# Interface edits in a minibinder against a MarR family protein

Target, a MarR family protein: MSNKNKAVSVAALRRHAPEELITFRVSVLSQLLARVVESSVSQELGLSSRQWRLLVILNRLGPSTSGQVAAATHLDHSQVSRASYELTEKGLIAMATDSGDRRRQLLSATEAGIALLRQGIVGSMARQDRLRSTLSDADYEAFGRVLAVLSDEAHAMLEEGRKPK

Starting binder: MVEDFRAFVKEQERITDELERYPDDPDAVSVAGDTRWQLYQAALPMDYIIDEMKKHLPGDPEAQQAVVQLKELIALADRLIERLTEFLARH

Folding the sequences together gives this model.
Amino acid sequence: MSNKNKAVSVAALRRHAPEELITFRVSVLSQLLARVVESSVSQELGLSSRQWRLLVILNRLGPSTSGQVAAATHLDHSQVSRASYELTEKGLIAMATDSGDRRRQLLSATEAGIALLRQGIVGSMARQDRLRSTLSDADYEAFGRVLAVLSDEAHAMLEEGRKPK
Amino acid sequence: MVEDFRAFVKEQERITDELERYPDDPDAVSVAGDTRWQLYQAALPMDYIIDEMKKHLPGDPEAQQAVVQLKELIALADRLIERLTEFLARH
Repeated sequence: MSNKNKAVSVAALRRHAPEELITFRVSVLSQLLARVVESSVSQELGLSSRQWRLLVILNRLGPSTSGQVAAATHLDHSQVSRASYELTEKGLIAMATDSGDRRRQLLSATEAGIALLRQGIVGSMARQDRLRSTLSDADYEAFGRVLAVLSDEAHAMLEEGRKPK
Repeated sequence: MVEDFRAFVKEQERITDELERYPDDPDAVSVAGDTRWQLYQAALPMDYIIDEMKKHLPGDPEAQQAVVQLKELIALADRLIERLTEFLARH
């Protein structure tokens, strides 16, 4: 019987395929950090992730239609409609009919919305400081170097996948 | 901090360039949306940092240079956001 799958060395099993280990570990960390942000926004600001995203976009773009917000937030129209209603009820955004086009509803951040957004920025910077404080300067620099190397290789791998047959 | 933001914006530019070169990639729309969202989020604290430096360090030459560099990087990020918005409108 010549089944080479059963002859895989213990050393090979222990090391795992490097690309699988790297992508798995990065994916898990990315998901954990996203959950930390979502939990922090909820606890500190009383906002869902969708509400936060909508507020961020309106602050950057200024007065915008729900369609422009949907496009910018990567949310569908029903999600934008619900989050807009919830933020309006909280006094964090305002909705108005465009005087020049009755079919246009413009969303904009209120002064209270901008103030809450600034509070969220401070919280975000505190979270970054907390994560950074767990790393030595040497480890932080190595992390940046490793990210650059892996990013370069990932770009190369994607480019190779686009080559004609 | 400025160098970290520069590296981030440069990576988003690489991704944007690739999307425009290969618009038919099956994940192109999703990647464009995610890239644009990351740019919006990253620029947000940079505006705050600029305001704080101007408020608390108005005569400090290192702070003045950092403000100039951050404004340049935010302008690049805004230009990428515009390119990604146009990409998403077409696809």

All structures and binding effects described here were computed, not measured.

## Helices 2 and 3 against target Arg53 to Arg60 and Ile121

The first variant applied W37E and D78Y to the starting design, which served as the template. Binder Trp37, on helix 2, had rested against target Arg53, Val56 and Ile57, while Asp78, on helix 3, had formed a salt bridge with target Arg60. The modelled interface deteriorated sharply. No reliable placement of the binder emerged, so new contacts could not be assigned. Putting a charge against nonpolar side chains and removing an ion pair were both plausible costs.

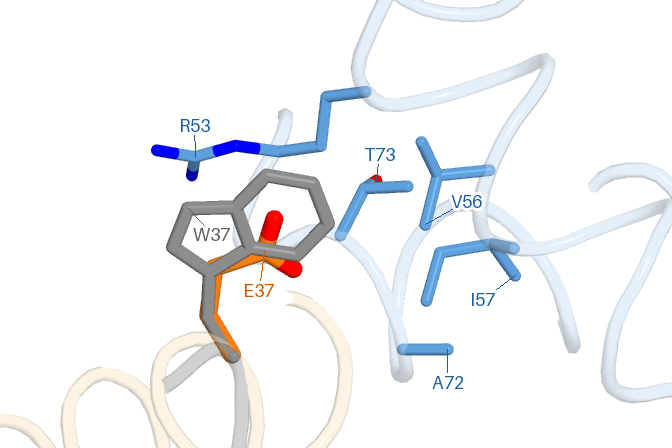
W37E overlaid on the template's pose near target Arg53, Val56 and Ile57, with the old side chain gray, the new one orange and target residues blue. Dashes in these pictures mark polar contacts in a single prediction; some don't hold up in repeat predictions, and the text doesn't count them.

The next variant paired W37N with Y48W, replacing the same tryptophan and a helix 2 tyrosine that lay against target Ile121 and Met125. It came out far behind in the prediction, with its position on the target uncertain. Asparagine is neutral but small and polar, so it probably could not replace the indole's broad surface. The added bulk at position 48 may also have contributed.

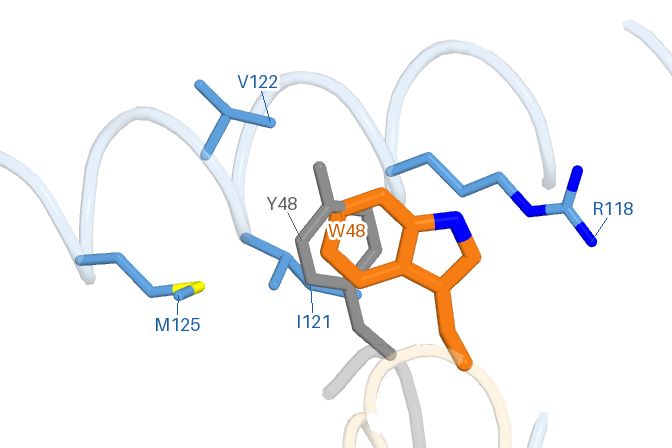
Y48W overlaid on the template's pose near target Arg118, Ile121, Val122 and Met125.

## Helix 1 and the loop against target Tyr140 to Arg162

E11R, R14H and D78N were introduced together. On helix 1, Glu11 had hydrogen-bonded to target His155, and Arg14 had touched that histidine while pairing with target Asp152. Asp78 had paired with target Arg60. The combination was predicted to be severely damaging and yielded no dependable complex. One charge was reversed and two were largely or wholly neutralized, which likely spoiled the electrostatic match.

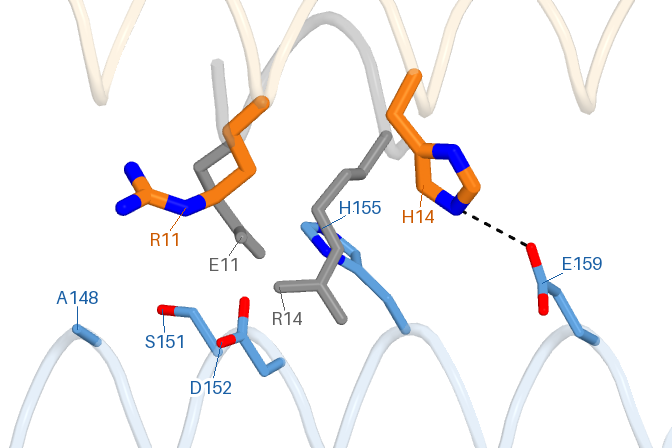
E11R and R14H near target Ser151, Asp152, His155 and Glu159.

E11N and D78W again replaced the binder's acidic partners of target His155 and Arg60. This variant was markedly inferior by the score, and its binding mode was unresolved. Asparagine may have been too short to reach the histidine, and tryptophan cannot form a salt bridge.

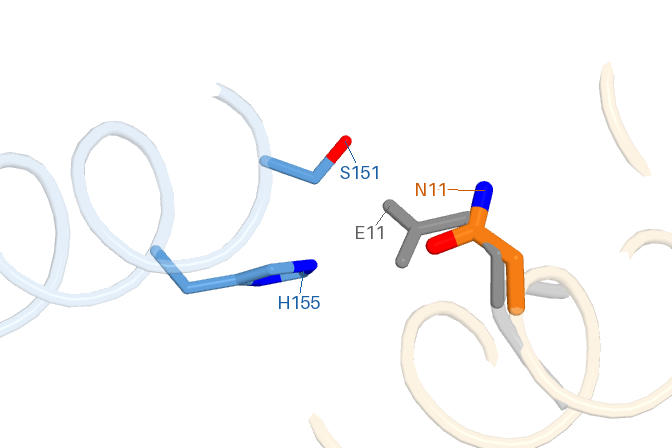
E11N overlaid on the template's pose near target Ser151 and His155.

Another variant combined D4T, E11M and D25R. Binder Asp4 had leaned on and hydrogen-bonded to target Tyr140, Glu11 had bonded to His155, and Asp25, in the loop, had paired with target Arg162. The edits were predicted to weaken binding greatly, and no trustworthy arrangement was found. Methionine is a poor hydrogen-bond partner, and an arginine at position 25 would be expected to repel Arg162.

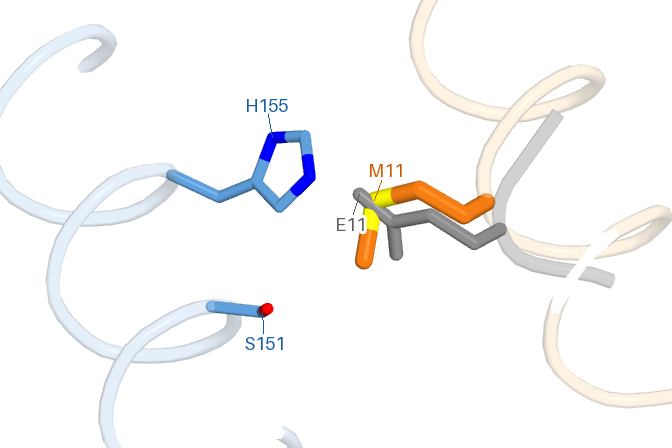
E11M near target Ser151 and His155.

## The loop and the flanking helices

I15L, Y22D and Y40Q were tested as a set. Binder Ile15 had only grazed target His155. Tyr22, in the loop, had hydrogen-bonded to target Glu159 and lain against it and Arg162, while Tyr40, on helix 2, had covered target Ile57, Arg60 and Leu61. The modelled interface deteriorated badly, leaving the binder's placement in doubt. Loss of the aromatic surfaces was a likely cause, perhaps compounded by placing an aspartate near Glu159.

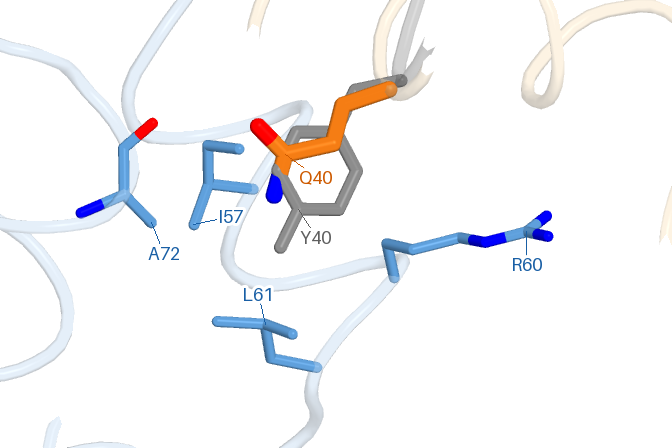
Y40Q overlaid on the template's pose near target Ile57, Arg60, Leu61 and Ala72.

Y22E, D34Q and Y40F changed the same two tyrosines and a helix 2 aspartate that had no persistent target contact. The result fell far behind in the prediction. Phe40 kept the tyrosine's partners and added target Ala72, and Gln34 remained unengaged. Glu22 formed a salt bridge with target Arg162 but no longer contacted Glu159. Elsewhere in the binder, Arg14 lost target Asp152, Glu18 lost His155, and Arg21 sat close to the like charge of Arg162. This pattern suggested trouble around helix 1 and the loop more than at position 40.

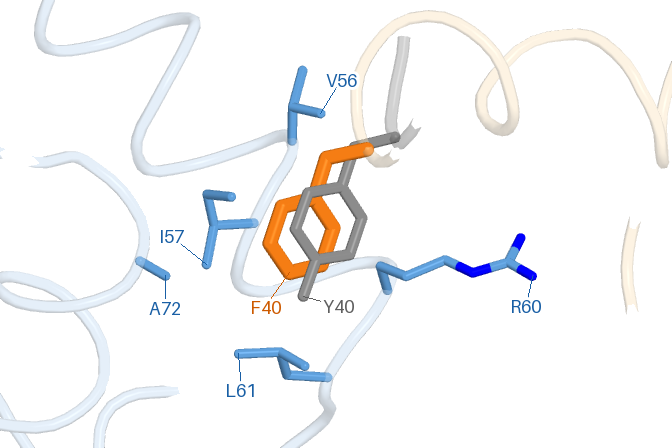
Y40F near target Ile57, Arg60, Leu61 and Ala72.

In the variant carrying D34E, I49D and I74L, the replaced residues were the unengaged Asp34, Ile49, which had rested on target Met125, and Ile74 of helix 3, which had brushed target Arg60. These edits were predicted to be highly damaging, and the complex could not be modelled with confidence. The least conservative edit, I49D, was the natural suspect because a carboxylate suits a methionine surface poorly, but it was not tested alone.

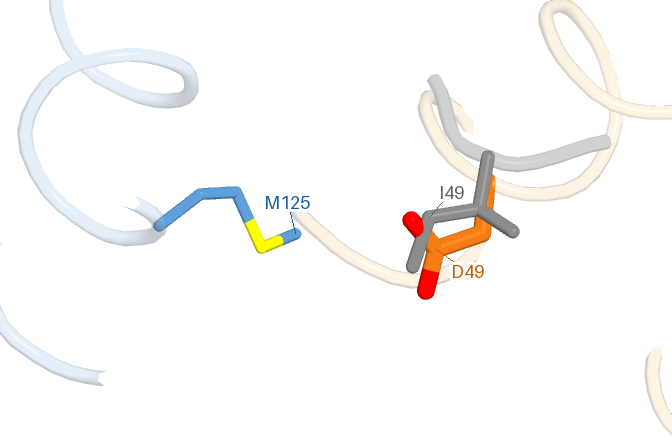
I49D near target Met125.

E18Q and D25S neutralized two binder acids. Glu18 had touched and hydrogen-bonded to target His155, and Asp25 had paired with Arg162. The variant was inferior by the score, though less drastically than the preceding ones. Gln18 lay against target Leu158 instead of the histidine, and Ser25 scarcely reached Arg162. The new packing apparently did not repay the lost polar interactions.

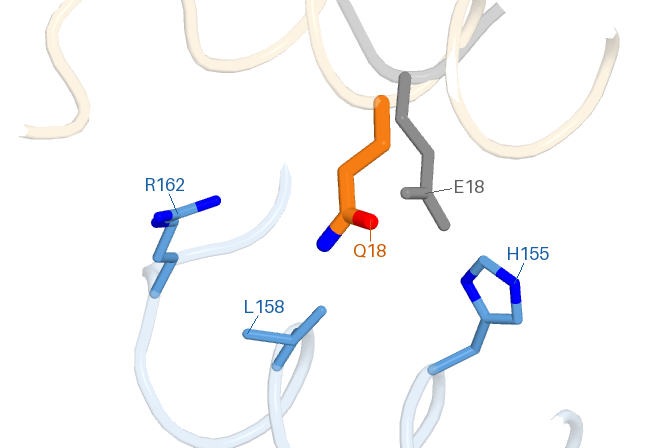
E18Q near target His155, Leu158 and Arg162.

## Helix 2 from target His74 to Met125, with helix 1

W37D, Y48W and I49V altered the binder residues that had met target Arg53, Val56 and Ile57 (Trp37), Ile121 and Met125 (Tyr48), and Met125 alone (Ile49). They were predicted to weaken binding substantially, and no credible pose was obtained. Every polar replacement of Trp37 had now fared poorly, consistent with a need for a large hydrophobic group, although each came with other edits.

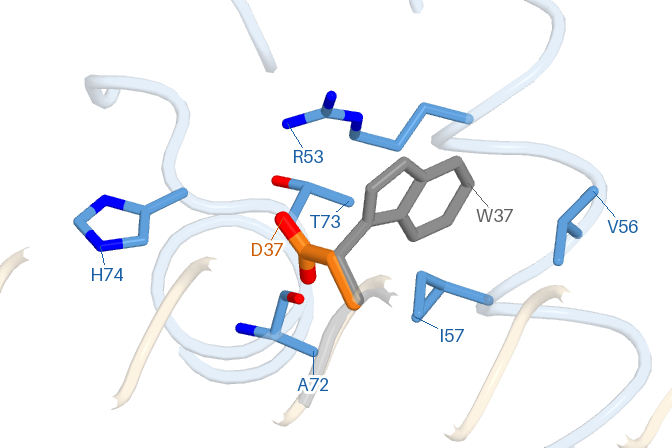
W37D overlaid on the template's pose near target Arg53, Val56 and Ile57.

D4E, G33Y and P45M were then applied. Binder Asp4 had bonded to target Tyr140, while on helix 2 Gly33 had made only glancing contact with target His74, and Pro45 with Ile121 and Met125. The modelled interface improved, and this variant became the template. Glu4 preserved the interactions with Tyr140, Tyr33 settled against His74, and Met45 against Met125. Binder Glu11 also gained packing on His155 and Ala43 on Arg60, whereas Leu44 lost target Leu117. The larger side chains probably filled underused space, and removing glycine and proline may have steadied the helix, but no single edit could be credited.

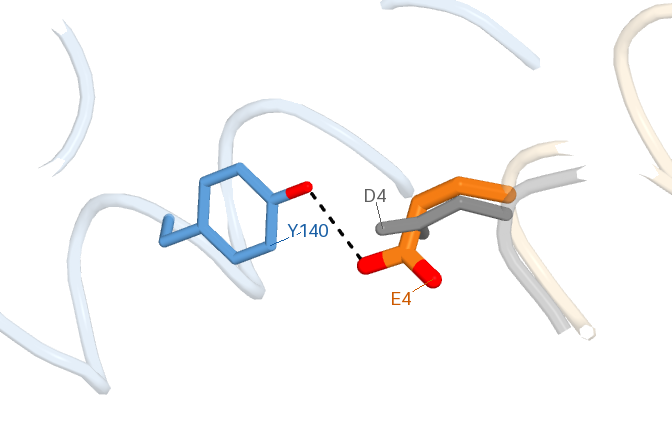
D4E beside target Tyr140.

Y33F, R36Y and Y48M were made on this new template. Binder Tyr33 had touched target His74, and Tyr48 had touched Ile121 and Val122. Arg36 had lain against target Ala72 and hydrogen-bonded to the backbone of Ala71 and Ala72. The variant came out far behind in the prediction, without a well-defined placement. Tyrosine could hardly reproduce arginine's multiple hydrogen-bond donors, which offered one possible explanation.

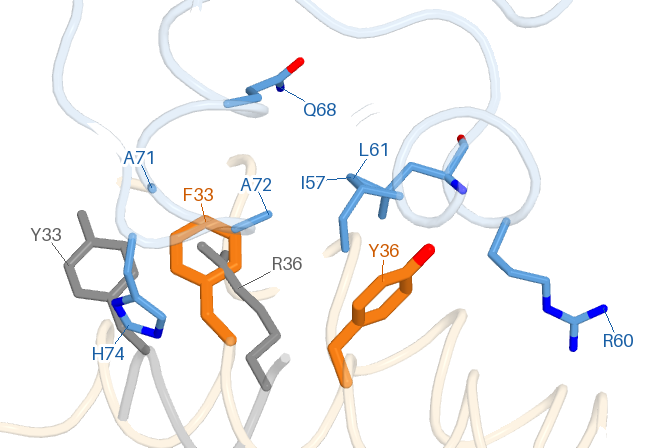
R36Y and Y33F near target Ala71, Ala72 and His74.

E18L and L44F replaced the glutamate bonded to target His155 and a helix 2 leucine seated on target Val56 and Ile121. The modelled interface deteriorated. Phe44 extended its contacts to target Trp52 and Leu117, while Leu18 shifted to Leu158. Binder Arg21 gained a salt bridge with target Glu159 and Asp25 gained packing on Arg162, but Glu11 lost its packing on His155 and Tyr48 on Val122. As with E18Q, giving up the bond to His155 may have outweighed the gains, although the phenylalanine could also have fitted poorly.

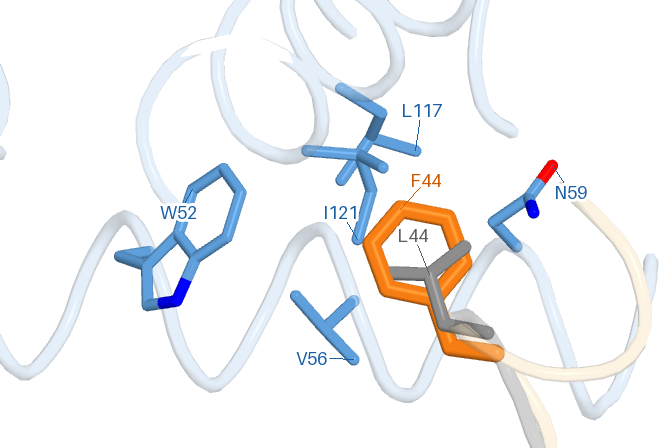
L44F near target Trp52, Val56, Leu117 and Ile121.

Y33N, R36W and Y40E changed the binder's contacts with target His74, with Ala71 and Ala72, and with Ile57 and Arg60, respectively. The set was predicted to be strongly damaging. Asn33 only skimmed target Arg53 and His74. Trp36 spread across Arg53, Ile57, Ala72, Thr73 and His74 but made no backbone hydrogen bonds. Glu40 still touched Ile57 and paired with Arg60, while binder Ala43 lost that arginine. The new contacts seemingly could not replace the backbone bonds and the tyrosine rings.

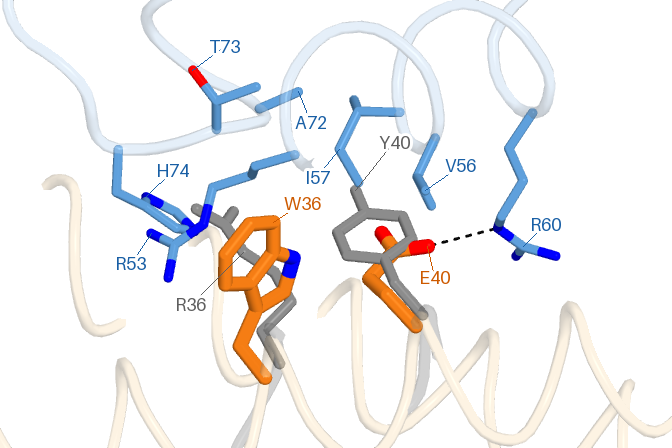
R36W and Y40E near target Arg53, Ile57, Arg60, Ala72 and His74.

Y48V and K55E replaced the tyrosine on target Ile121 and Val122 and a helix 2 lysine with no lasting target contact. The variant came out ahead in the prediction, and both edits were kept. Val48 lay against target Arg118 and Ile121, and Glu55 formed a salt bridge with Arg118. Binder Met45 gained Ile121, while Glu11 lost its packing on His155. The charge reversal plausibly suited the arginine, and the smaller valine may have eased its approach, though the two effects were not separated.

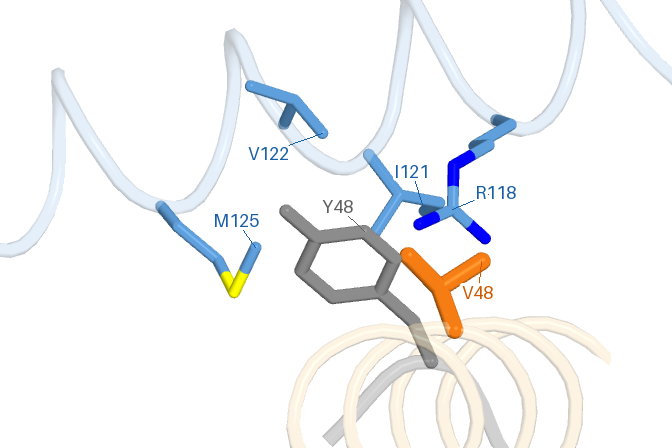
Y48V near target Arg118, Ile121, Val122 and Met125.

## The overall interface

The best design carried D4E, G33Y, P45M, Y48V and K55E. It was far superior to the starting design by the score, and its interface was predicted with confidence.

Final binder: MVEEFRAFVKEQERITDELERYPDDPDAVSVAYDTRWQLYQAALMMDVIIDEMKEHLPGDPEAQQAVVQLKELIALADRLIERLTEFLARH

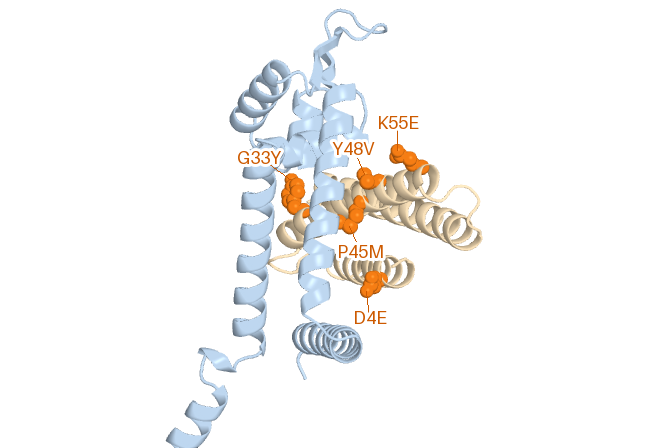
The whole final complex, with the target pale blue, the binder pale orange and side chains that differ from the start shown as orange spheres.

The predictions favored a largely hydrophobic face on binder helix 2. Trp37 covered target Trp52, Arg53, Val56 and Ile57, with Tyr40 on Ile57 and Arg60 and Tyr33 on His74. Aliphatic side chains at positions 44, 45, 48 and 49 suited the surface running from target Val56 to Leu117, Ile121 and Met125.

Around this face, the models favored matched polar groups. Binder Asp47 and Asp78 paired with target Arg60; Asp51, Glu52 and Glu55 with Arg118; and Asp25 with Arg162. Binder Arg14 met target Asp152, and Arg36 bonded to the backbone of Ala71 and Ala72. Hydrogen bonds joined binder Glu4 to target Tyr140, Glu11 and Glu18 to His155, and Tyr22 to Glu159.

Because edits always came in groups, these preferences remain inferences. The predictions argued against polar replacements for Trp37, Tyr40 or Ile49, tryptophan at position 48, acids at position 22, and giving up established salt bridges or hydrogen bonds, even in exchange for wider packing.